# Mutations in a minibinder designed against an archaeal PIN domain protein

Target, a PIN domain protein from Archaea (possibly a single domain of it): MPSGNTKFLLDTYAWIEYFRGSSKGEIVNDLIDSEIIYTSIISIAELSDKYYRENLSEEWQDRYRFIVSESYIIQLSMEIAQRSGTRKWKLREENEDIGLADAMIIETAIQKKLTLVSGDPHFENLDNLLFLK

Starting binder: SRELQEAVMLEIKRIRALYKEAVKAGDKEAAEEYYRQFEALRERYVGTLFSEEAFDVQAERFRKIAAQ

The predicted pose of the binder on its target:
């Protein structure tokens, strides 16, 4: 139920579901088709790691082209970086498995006032989240 | 500016949705008109707001609709 002014940050999980073509990925596809989409530079790094590890290098190049054409890439600013460690610690009070990369993506969404899109159970209690079920 | 890039991208998405409905309905005149509107945005903004590669990705999405 996003407003016409809502802008979305797809996390690494959301992109994986999109490329997998899952039912969760269909929700992500609807957002890509009609909404303004952002992607953190951290997710680019995580996706490149995953797809090279899985021997999907050719697929990754095509998927990378798609991501950078369909979304706006947010760099890791000094302001996001210097607050991300504190963010990690606060998030870990509820979910001890949250990593620094997750915290950087969440801090990006907060600072840029974006609705985070993810199906990661560690994120389920976040404010301003479109949770993929 | 980022705001203009976003507005143009939303317009591309609006045009594509209308194109899809026209193709689904078999309305070739409407589909052709919506594709012309997309091409006009490309002509106006390629090389300034979006790269040629970015518009190529968008054009591919229109081609996939036409091929269904």
């Amino acid at each position: 139920m996003p407003s016409g002014n809502t802008k979305f940050l797809l996390d690494t999980y959301a992109w994986i579901e999109y490329f997998r073509g899952s039912s969760k990925g269909e929700i992500v596809n609807d957002l890509i088709d009609s909404e303004i989409i952002y992607t953190s530079i951290i997710s680019i790094a995580e996706l490149s790691d995953k797809y090279y590890r899985e021997n999907l290098s050719e697929e990754w190049q095509d998927r990378y082209r798609f991501i950078v054409s369909e979304s706006y890439i947010i760099q890791l600013s000094m302001e996001i970086a210097q607050r991300s460690g504190t963010r990690k610690w606060k998030l870990r009070e509820e979910n001890e498995d949250i990593g620094l990369a997750d915290a950087m993506i969440i801090e990006t969404a907060i600072q840029k006032k974006l609705t985070l899109v993810s199906g990661d159970p560690h994120f389920e209690n976040l404010d301003n989240l479109l949770f993929l079920k | 500016s980022r705001e203009l890039q976003e507005a143009v991208m939303l317009e591309i998405k609006r045009i594509r949705a209308l194109y899809k409905e026209a193709v689904k309905a078999g309305d070739k005149e409407a589909a052709e008109e919506y594709y012309r509107q997309f091409e006009a945005l490309r002509e106006r903004y390629v090389g300034t707001l979006f790269s040629e590669e970015a518009f190529d990705v968008q054009a591919e999405r229109f081609r996939k609709i036409a091929a269904q």

Nothing was measured in the laboratory; all structures and effects on binding described here are computational predictions.

(1) All told, the Q58N variant was predicted to bind the target more strongly than the starting binder. In binder helix 3, the shorter amide kept the hydrogen bond to target E70. Binder A54 came to rest against target S69, while binder R61 lost its salt bridge to target E70. The shorter side chain may have let the helix sit closer. This variant became the parent sequence.

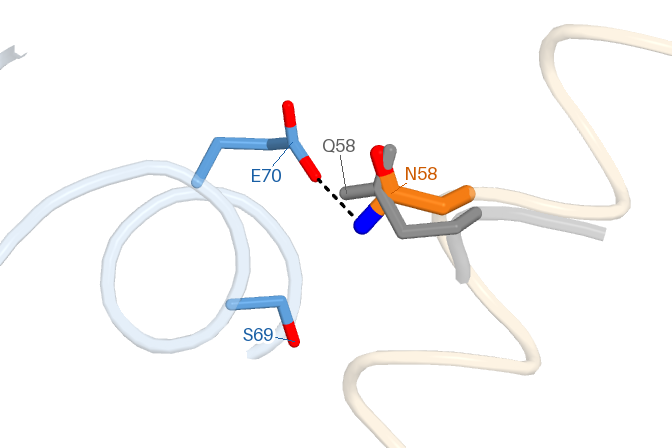
Q58N beside target S69 and E70, with the old side chain in gray, the new one in orange and target residues in blue. Only one of the repeated predictions is pictured each time, with dashes for its possible hydrogen bonds; some don't hold up in repeat predictions, and the text doesn't count them.

(2) With K13L+R61Y, the binder was expected to bind far less tightly than the parent sequence. In helix 1, binder K13 had hydrogen-bonded to the backbone of target I32 and E35, and binder R61 had paired with target D33. The variant could not be placed reliably. Removing both positive charges probably suited this acidic patch poorly, although their effects were not separated.

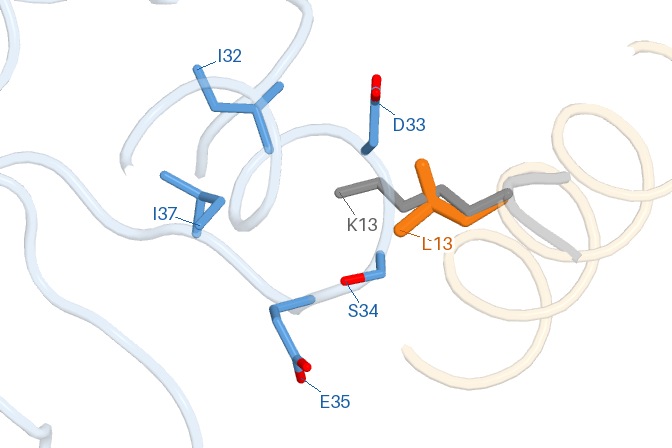
K13L, superimposed on the earlier design's pose, with target I32, D33, S34 and E35.

(3) Modelled engagement of the target by the R2Y+L10F variant waned sharply. In the parent sequence, R2 of helix 1 lay against target Y72, and binder L10 against target E35 and I36. No dependable binding geometry emerged with aromatic rings at both positions, so poor accommodation of their bulk remained only a possibility.

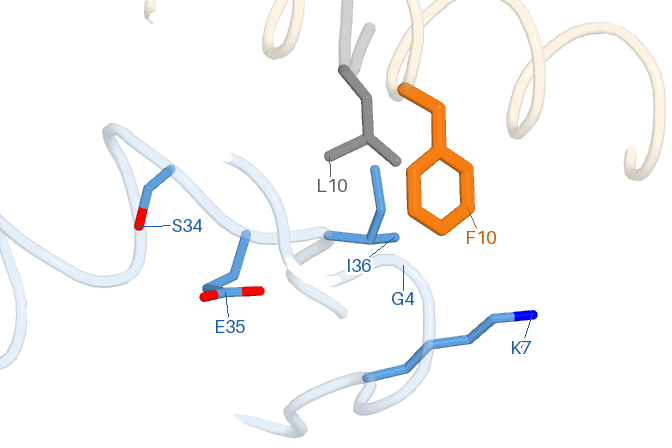
L10F with target K7, S34, E35 and I36.

(4) What L10K+E53D did to predicted binding was weaken it greatly. Binder K10 kept the leucine's contact with target I36, adding a salt bridge to target E35 and a hydrogen bond to the backbone of target S34. In helix 3, binder D53 paired with target R65 as the glutamate had. These apparently sound contacts did not explain the decline.

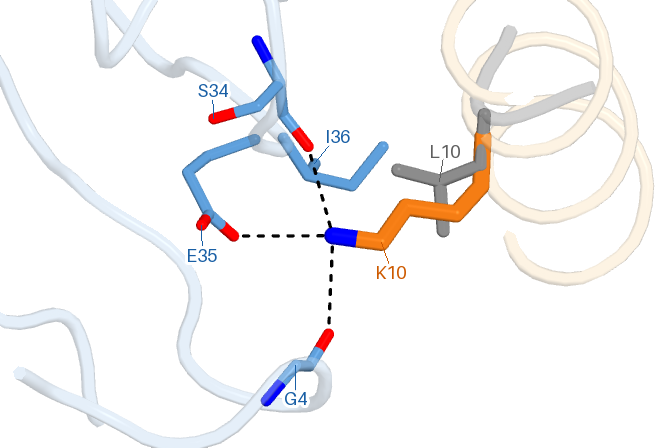
L10K with target S34, E35 and I36.

(5) K13Y+F50W was computed to be highly unfavorable for binding. It removed the binder lysine that bonded to the backbone of target I32 and E35, and enlarged a loop residue that had only grazed target Y72. The variant's position on the target was uncertain. As in variant 2, loss of the K13 amine was a plausible but unisolated cause.

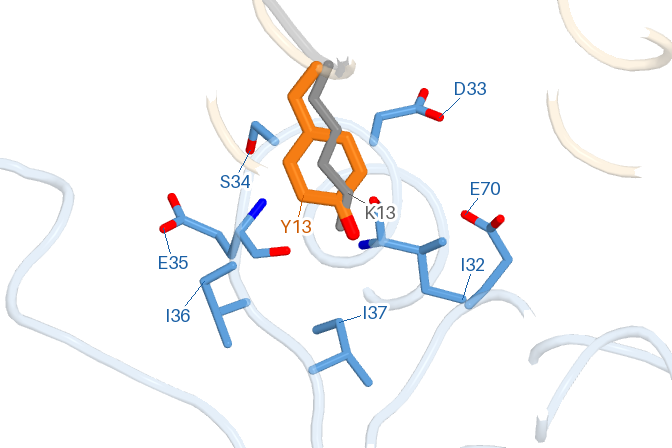
K13Y, superimposed on the earlier design's pose, with target I32, D33, E35 and E70.

(6) Assessed for binding to the target, the R16K variant was predicted to bind far less strongly than the parent sequence. Binder R16, in helix 1, had made only glancing contact with target I32, D33 and E70, and lysine merely brushed the last of these. The charge was conserved, and such marginal contacts did not account for so large an effect.

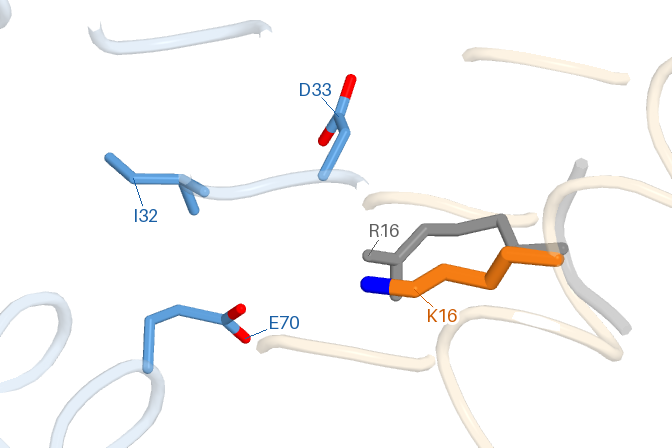
R16K with target I32, D33 and E70.

(7) Overall, the E6F+N58H variant bound much more weakly in the prediction. In helix 1, binder F6 lay against target I36, Y38 and Y72 but lacked the glutamate's salt bridge to target K7 and hydrogen bond to target Y38. Binder H58 bonded to the backbone of target S69 instead of to target E70, and binder Q5 let go of target Y72. Gains elsewhere, including a restored salt bridge between binder R61 and target E70, apparently did not compensate.

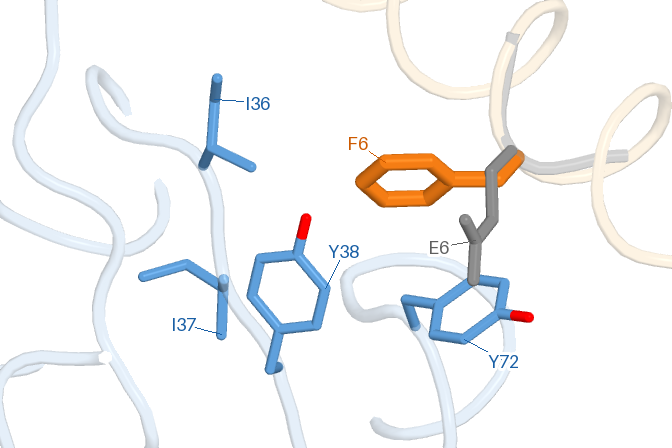
E6F with target I36, Y38 and Y72, the old binder superimposed on the new pose.

(8) With R2H+N58Q, much looser binding was expected. Binder H2 retained contact with target Y72 and added a hydrogen bond to target Y38, while binder Q58 still bonded to target E70. Binder R61 regained its salt bridge to that glutamate, but packing was lost between binder V57 and target E70, and between binder L10 and target E35. Reversing variant 1 probably contributed, leaving the histidine's own effect unknown.

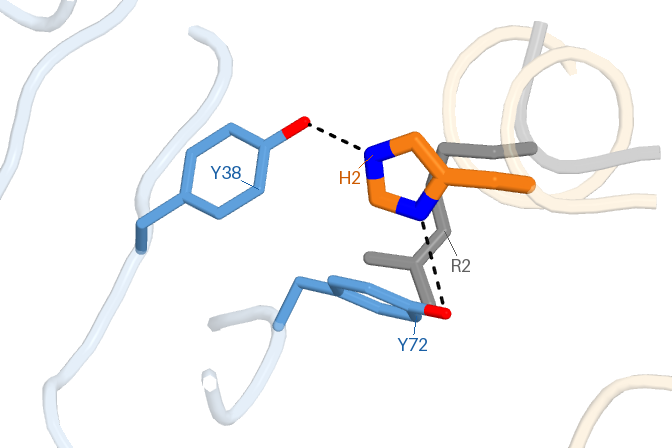
R2H with target Y38 and Y72.

(9) Predicted engagement of the target by the R16K+V57A variant intensified. The binder shifted: V57 of helix 3 had touched target R65, F66, S69 and E70, whereas alanine sat against target R65, V68 and S69. Binder K16 now formed a salt bridge with target E70 and a hydrogen bond to the backbone of target S69. Binder R2 left target Y72 for the backbone of target K112, and binder M9 settled onto that tyrosine. Since R16K alone had been harmful, the smaller residue at 57 probably permitted a pose in which lysine was useful. Both mutations entered the parent sequence.

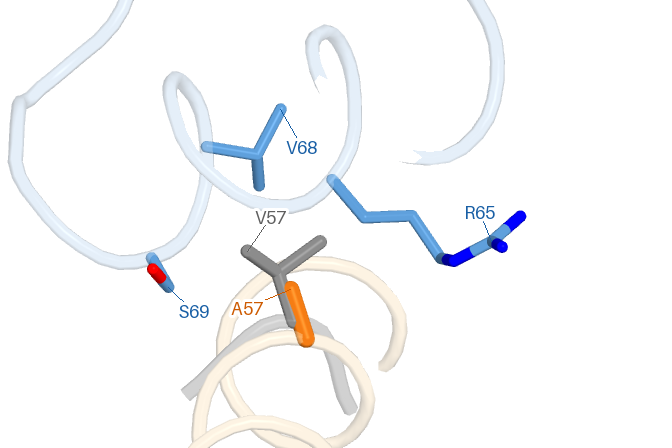
V57A with target R65, V68 and S69, the old binder superimposed on the new pose.

(10) The computed effect of L10M+E53A on binding was to weaken it. Binder M10 touched target I36 as leucine had, but binder A53 gave up the glutamate's hydrogen bond and packing with target Y64 and scarcely reached target V68. Binder K13 also lost contact with target D33. Losing target Y64 was a likely cause, although neither mutation was tested alone.

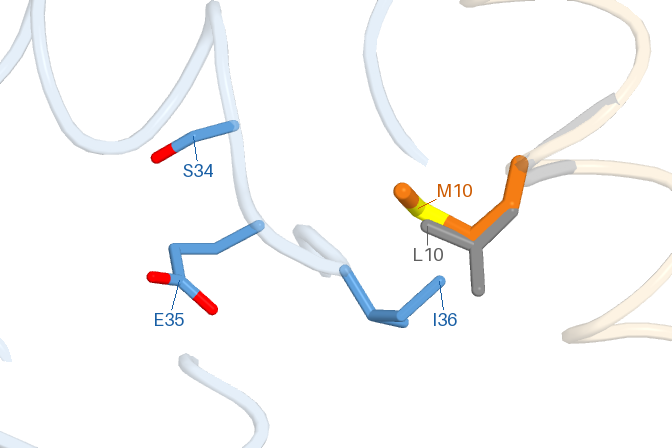
L10M with target S34, E35 and I36.

(11) Q5M+A54F was predicted to be favorable for binding. In helix 1, binder Q5 had hydrogen-bonded to target Y72; methionine instead lay against both target Y38 and Y72, whose rings suit a flexible nonpolar side chain. Binder F54, in helix 3, only skimmed target V68, S69 and S71. Among other adjustments, binder R2 gained a hydrogen bond to target Y38 and binder K16 lost its bond to target S69. Credit could not be divided between the mutations, and both joined the parent sequence.

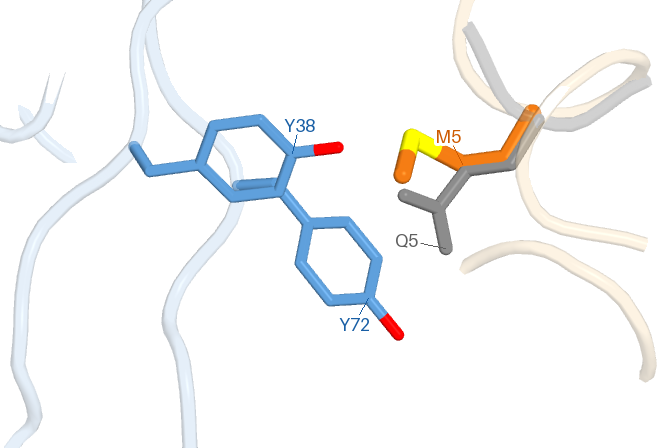
Q5M with target Y38 and Y72.

(12) When its binding was modelled, the M5R variant bound about as strongly as the parent sequence. Binder R5 stayed against target Y72 and hydrogen-bonded to target Y38, while binder R2 lost its own bond to that residue. The exchange may have roughly balanced out. Methionine was retained.

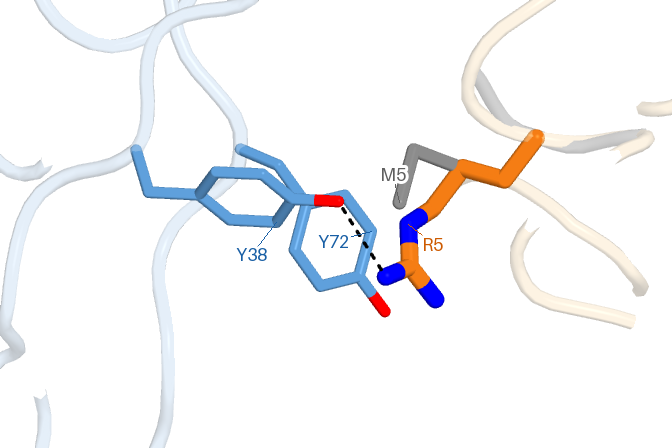
M5R with target Y38 and Y72.

(13) All told, the N58Q variant was expected to bind far more weakly. In the shifted pose, binder N58 both nestled against target S69 and hydrogen-bonded to its backbone. Glutamine, longer by a methylene group, kept the bond but lost the packing. Together with variant 1, this suggested that the shorter amide fitted better in either pose.

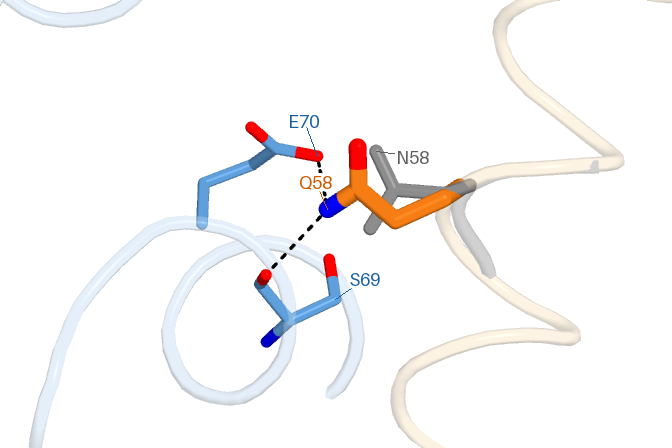
N58Q with target S69 and E70, the old binder superimposed on the new pose.

(14) With K16R, the binder was predicted to bind less tightly. Either residue at binder position 16 formed a salt bridge with target E70, so the contacts did not explain the difference. The preference was the reverse of that in variant 6, suggesting that it depended on the pose and surrounding sequence.

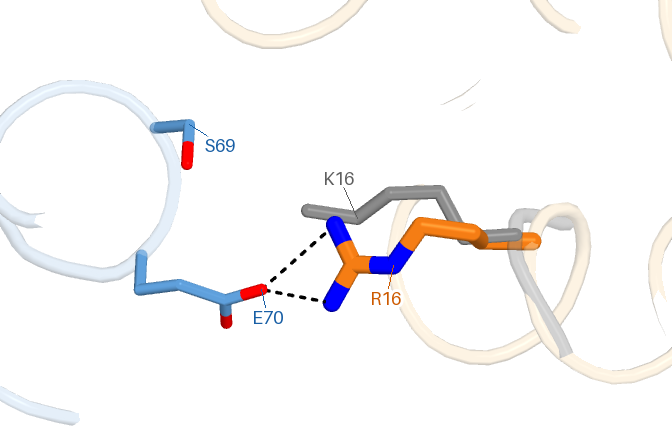
K16R with target S69 and E70.

(15) Computed engagement of the target by the E6Q+M9L variant waned. Binder Q6 kept the hydrogen bond to target Y38 but, being neutral, lost the salt bridge to target K7. Binder M9 had rested on target S71 and Y72, whereas the shorter, branched leucine hardly reached target I36 and Y72. Binder R2 also lost its bond to target Y38. Either the missing charge or the reduced reach could have been responsible.

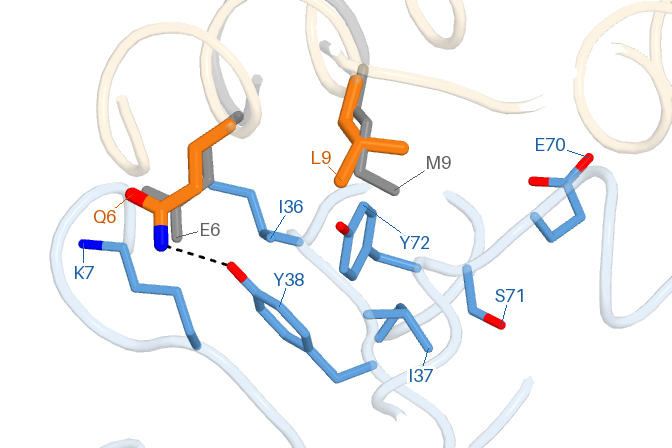
E6Q+M9L with target K7, I36, Y38, S71 and Y72.

(16) What K16T did to modelled binding was weaken it severely. Short and uncharged, binder T16 made no lasting contact in place of the lysine's salt bridge to target E70. Binder R61 paired with that glutamate instead, giving up its packing on target F66 and S69. Position 16 thus appeared to need a long, positive side chain, consistent with the milder penalty for arginine.

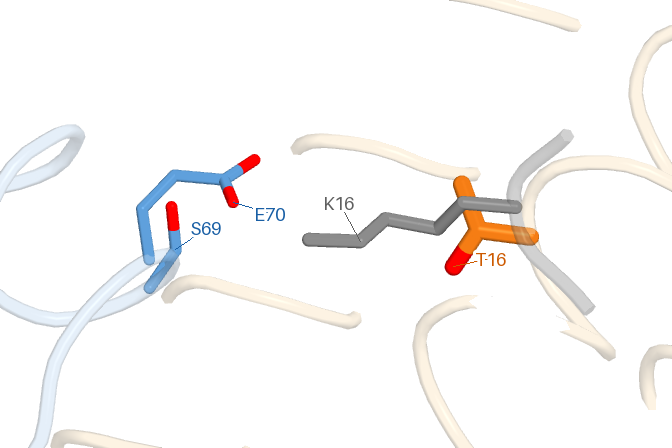
K16T with target S69 and E70.

(17) E53Q+N58G was strongly unfavorable for predicted binding. Binder Q53 lost the glutamate's hydrogen bond and packing with target Y64, as alanine had in variant 10. Binder G58 kept only a faint contact with target S69, without the asparagine's hydrogen bond. Glycine may also have destabilized helix 3, but the individual contributions were unresolved.

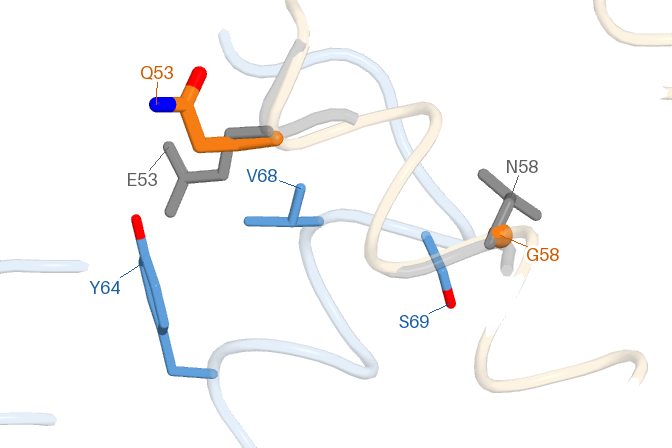
E53Q+N58G with target Y64, V68 and S69.

(18) Assessed against the parent sequence, the L49I+R61F variant was computed to bind less strongly. Binder loop residue 49 remained at the fringe of target Y72. Binder R61 had lain along target F66 and S69, whereas phenylalanine found no stable partner. That loss seemed the likelier cause, despite new packing of binder F54 against target V68.

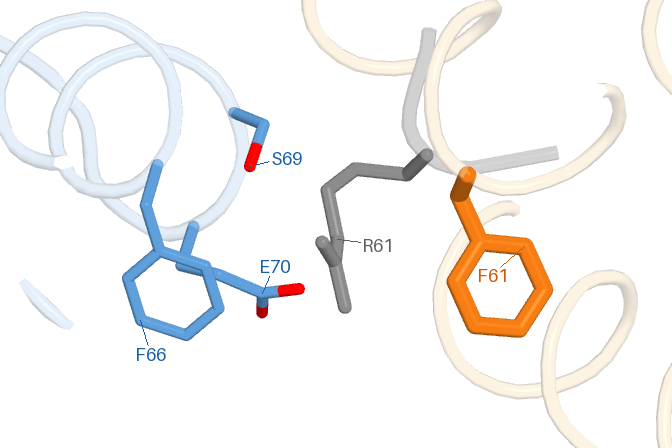
R61F with target F66, S69 and E70.

(19) On balance, the L49Y variant was predicted to bind much as the parent sequence did. Leucine and tyrosine alike only brushed target Y72, suggesting that this binder loop position contributed little to the interface. Leucine was retained.

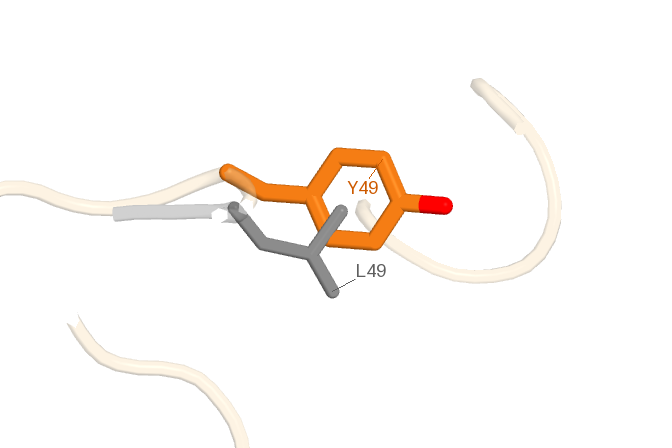
L49Y, with no target residue near enough to be drawn.

The best design overall was variant 11, which carried Q5M+R16K+A54F+V57A+Q58N. Its interface was modelled with confidence, and its predicted binding was far better than that of the starting binder.

Final binder: SRELMEAVMLEIKRIKALYKEAVKAGDKEAAEEYYRQFEALRERYVGTLFSEEFFDANAERFRKIAAQ

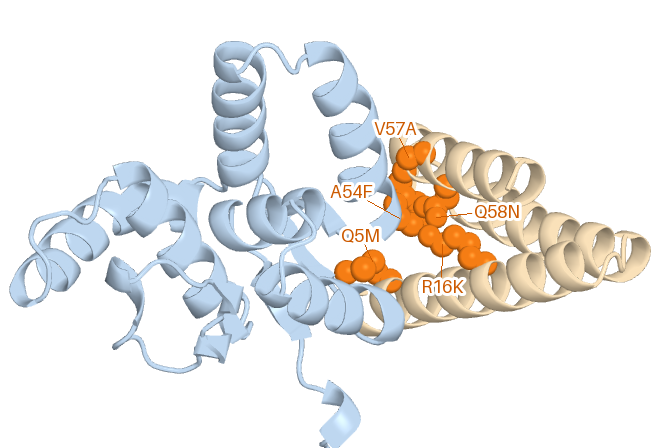
The final complex, with the target in pale blue, the binder in pale orange and side chains differing from the start as orange spheres.

On binder helix 1, the predictions favored nonpolar packing flanked by charged residues. M5, M9 and L10 covered the target surface formed by I36, Y38, S71 and Y72, although arginine served about equally at position 5. Binder R2 bonded to target Y38 and the backbone of target K112, and an acidic residue at position 6 paired with target K7. Lysines at binder positions 13 and 16 met target E70, with K13 also bonding to the backbone of target I32.

On helix 3, the predictions favored compact residues near target S69: alanine at 57, in combination with binder K16, and asparagine at 58. Binder E53 engaged target Y64, and binder R61 lay on target F66 and S69. Binder E60 and K64, never varied, paired with target R65 and D62, respectively, while F50 in the binder loop rested on target Y72.

The clearest changes to avoid in this predicted pose were lengthening binder N58 to glutamine and replacing binder K16 with threonine or, less severely, arginine. Variants that removed the charge at binder positions 6, 13, 53 or 61, or replaced binder R2 or L10, were also disfavored, although each carried a second mutation.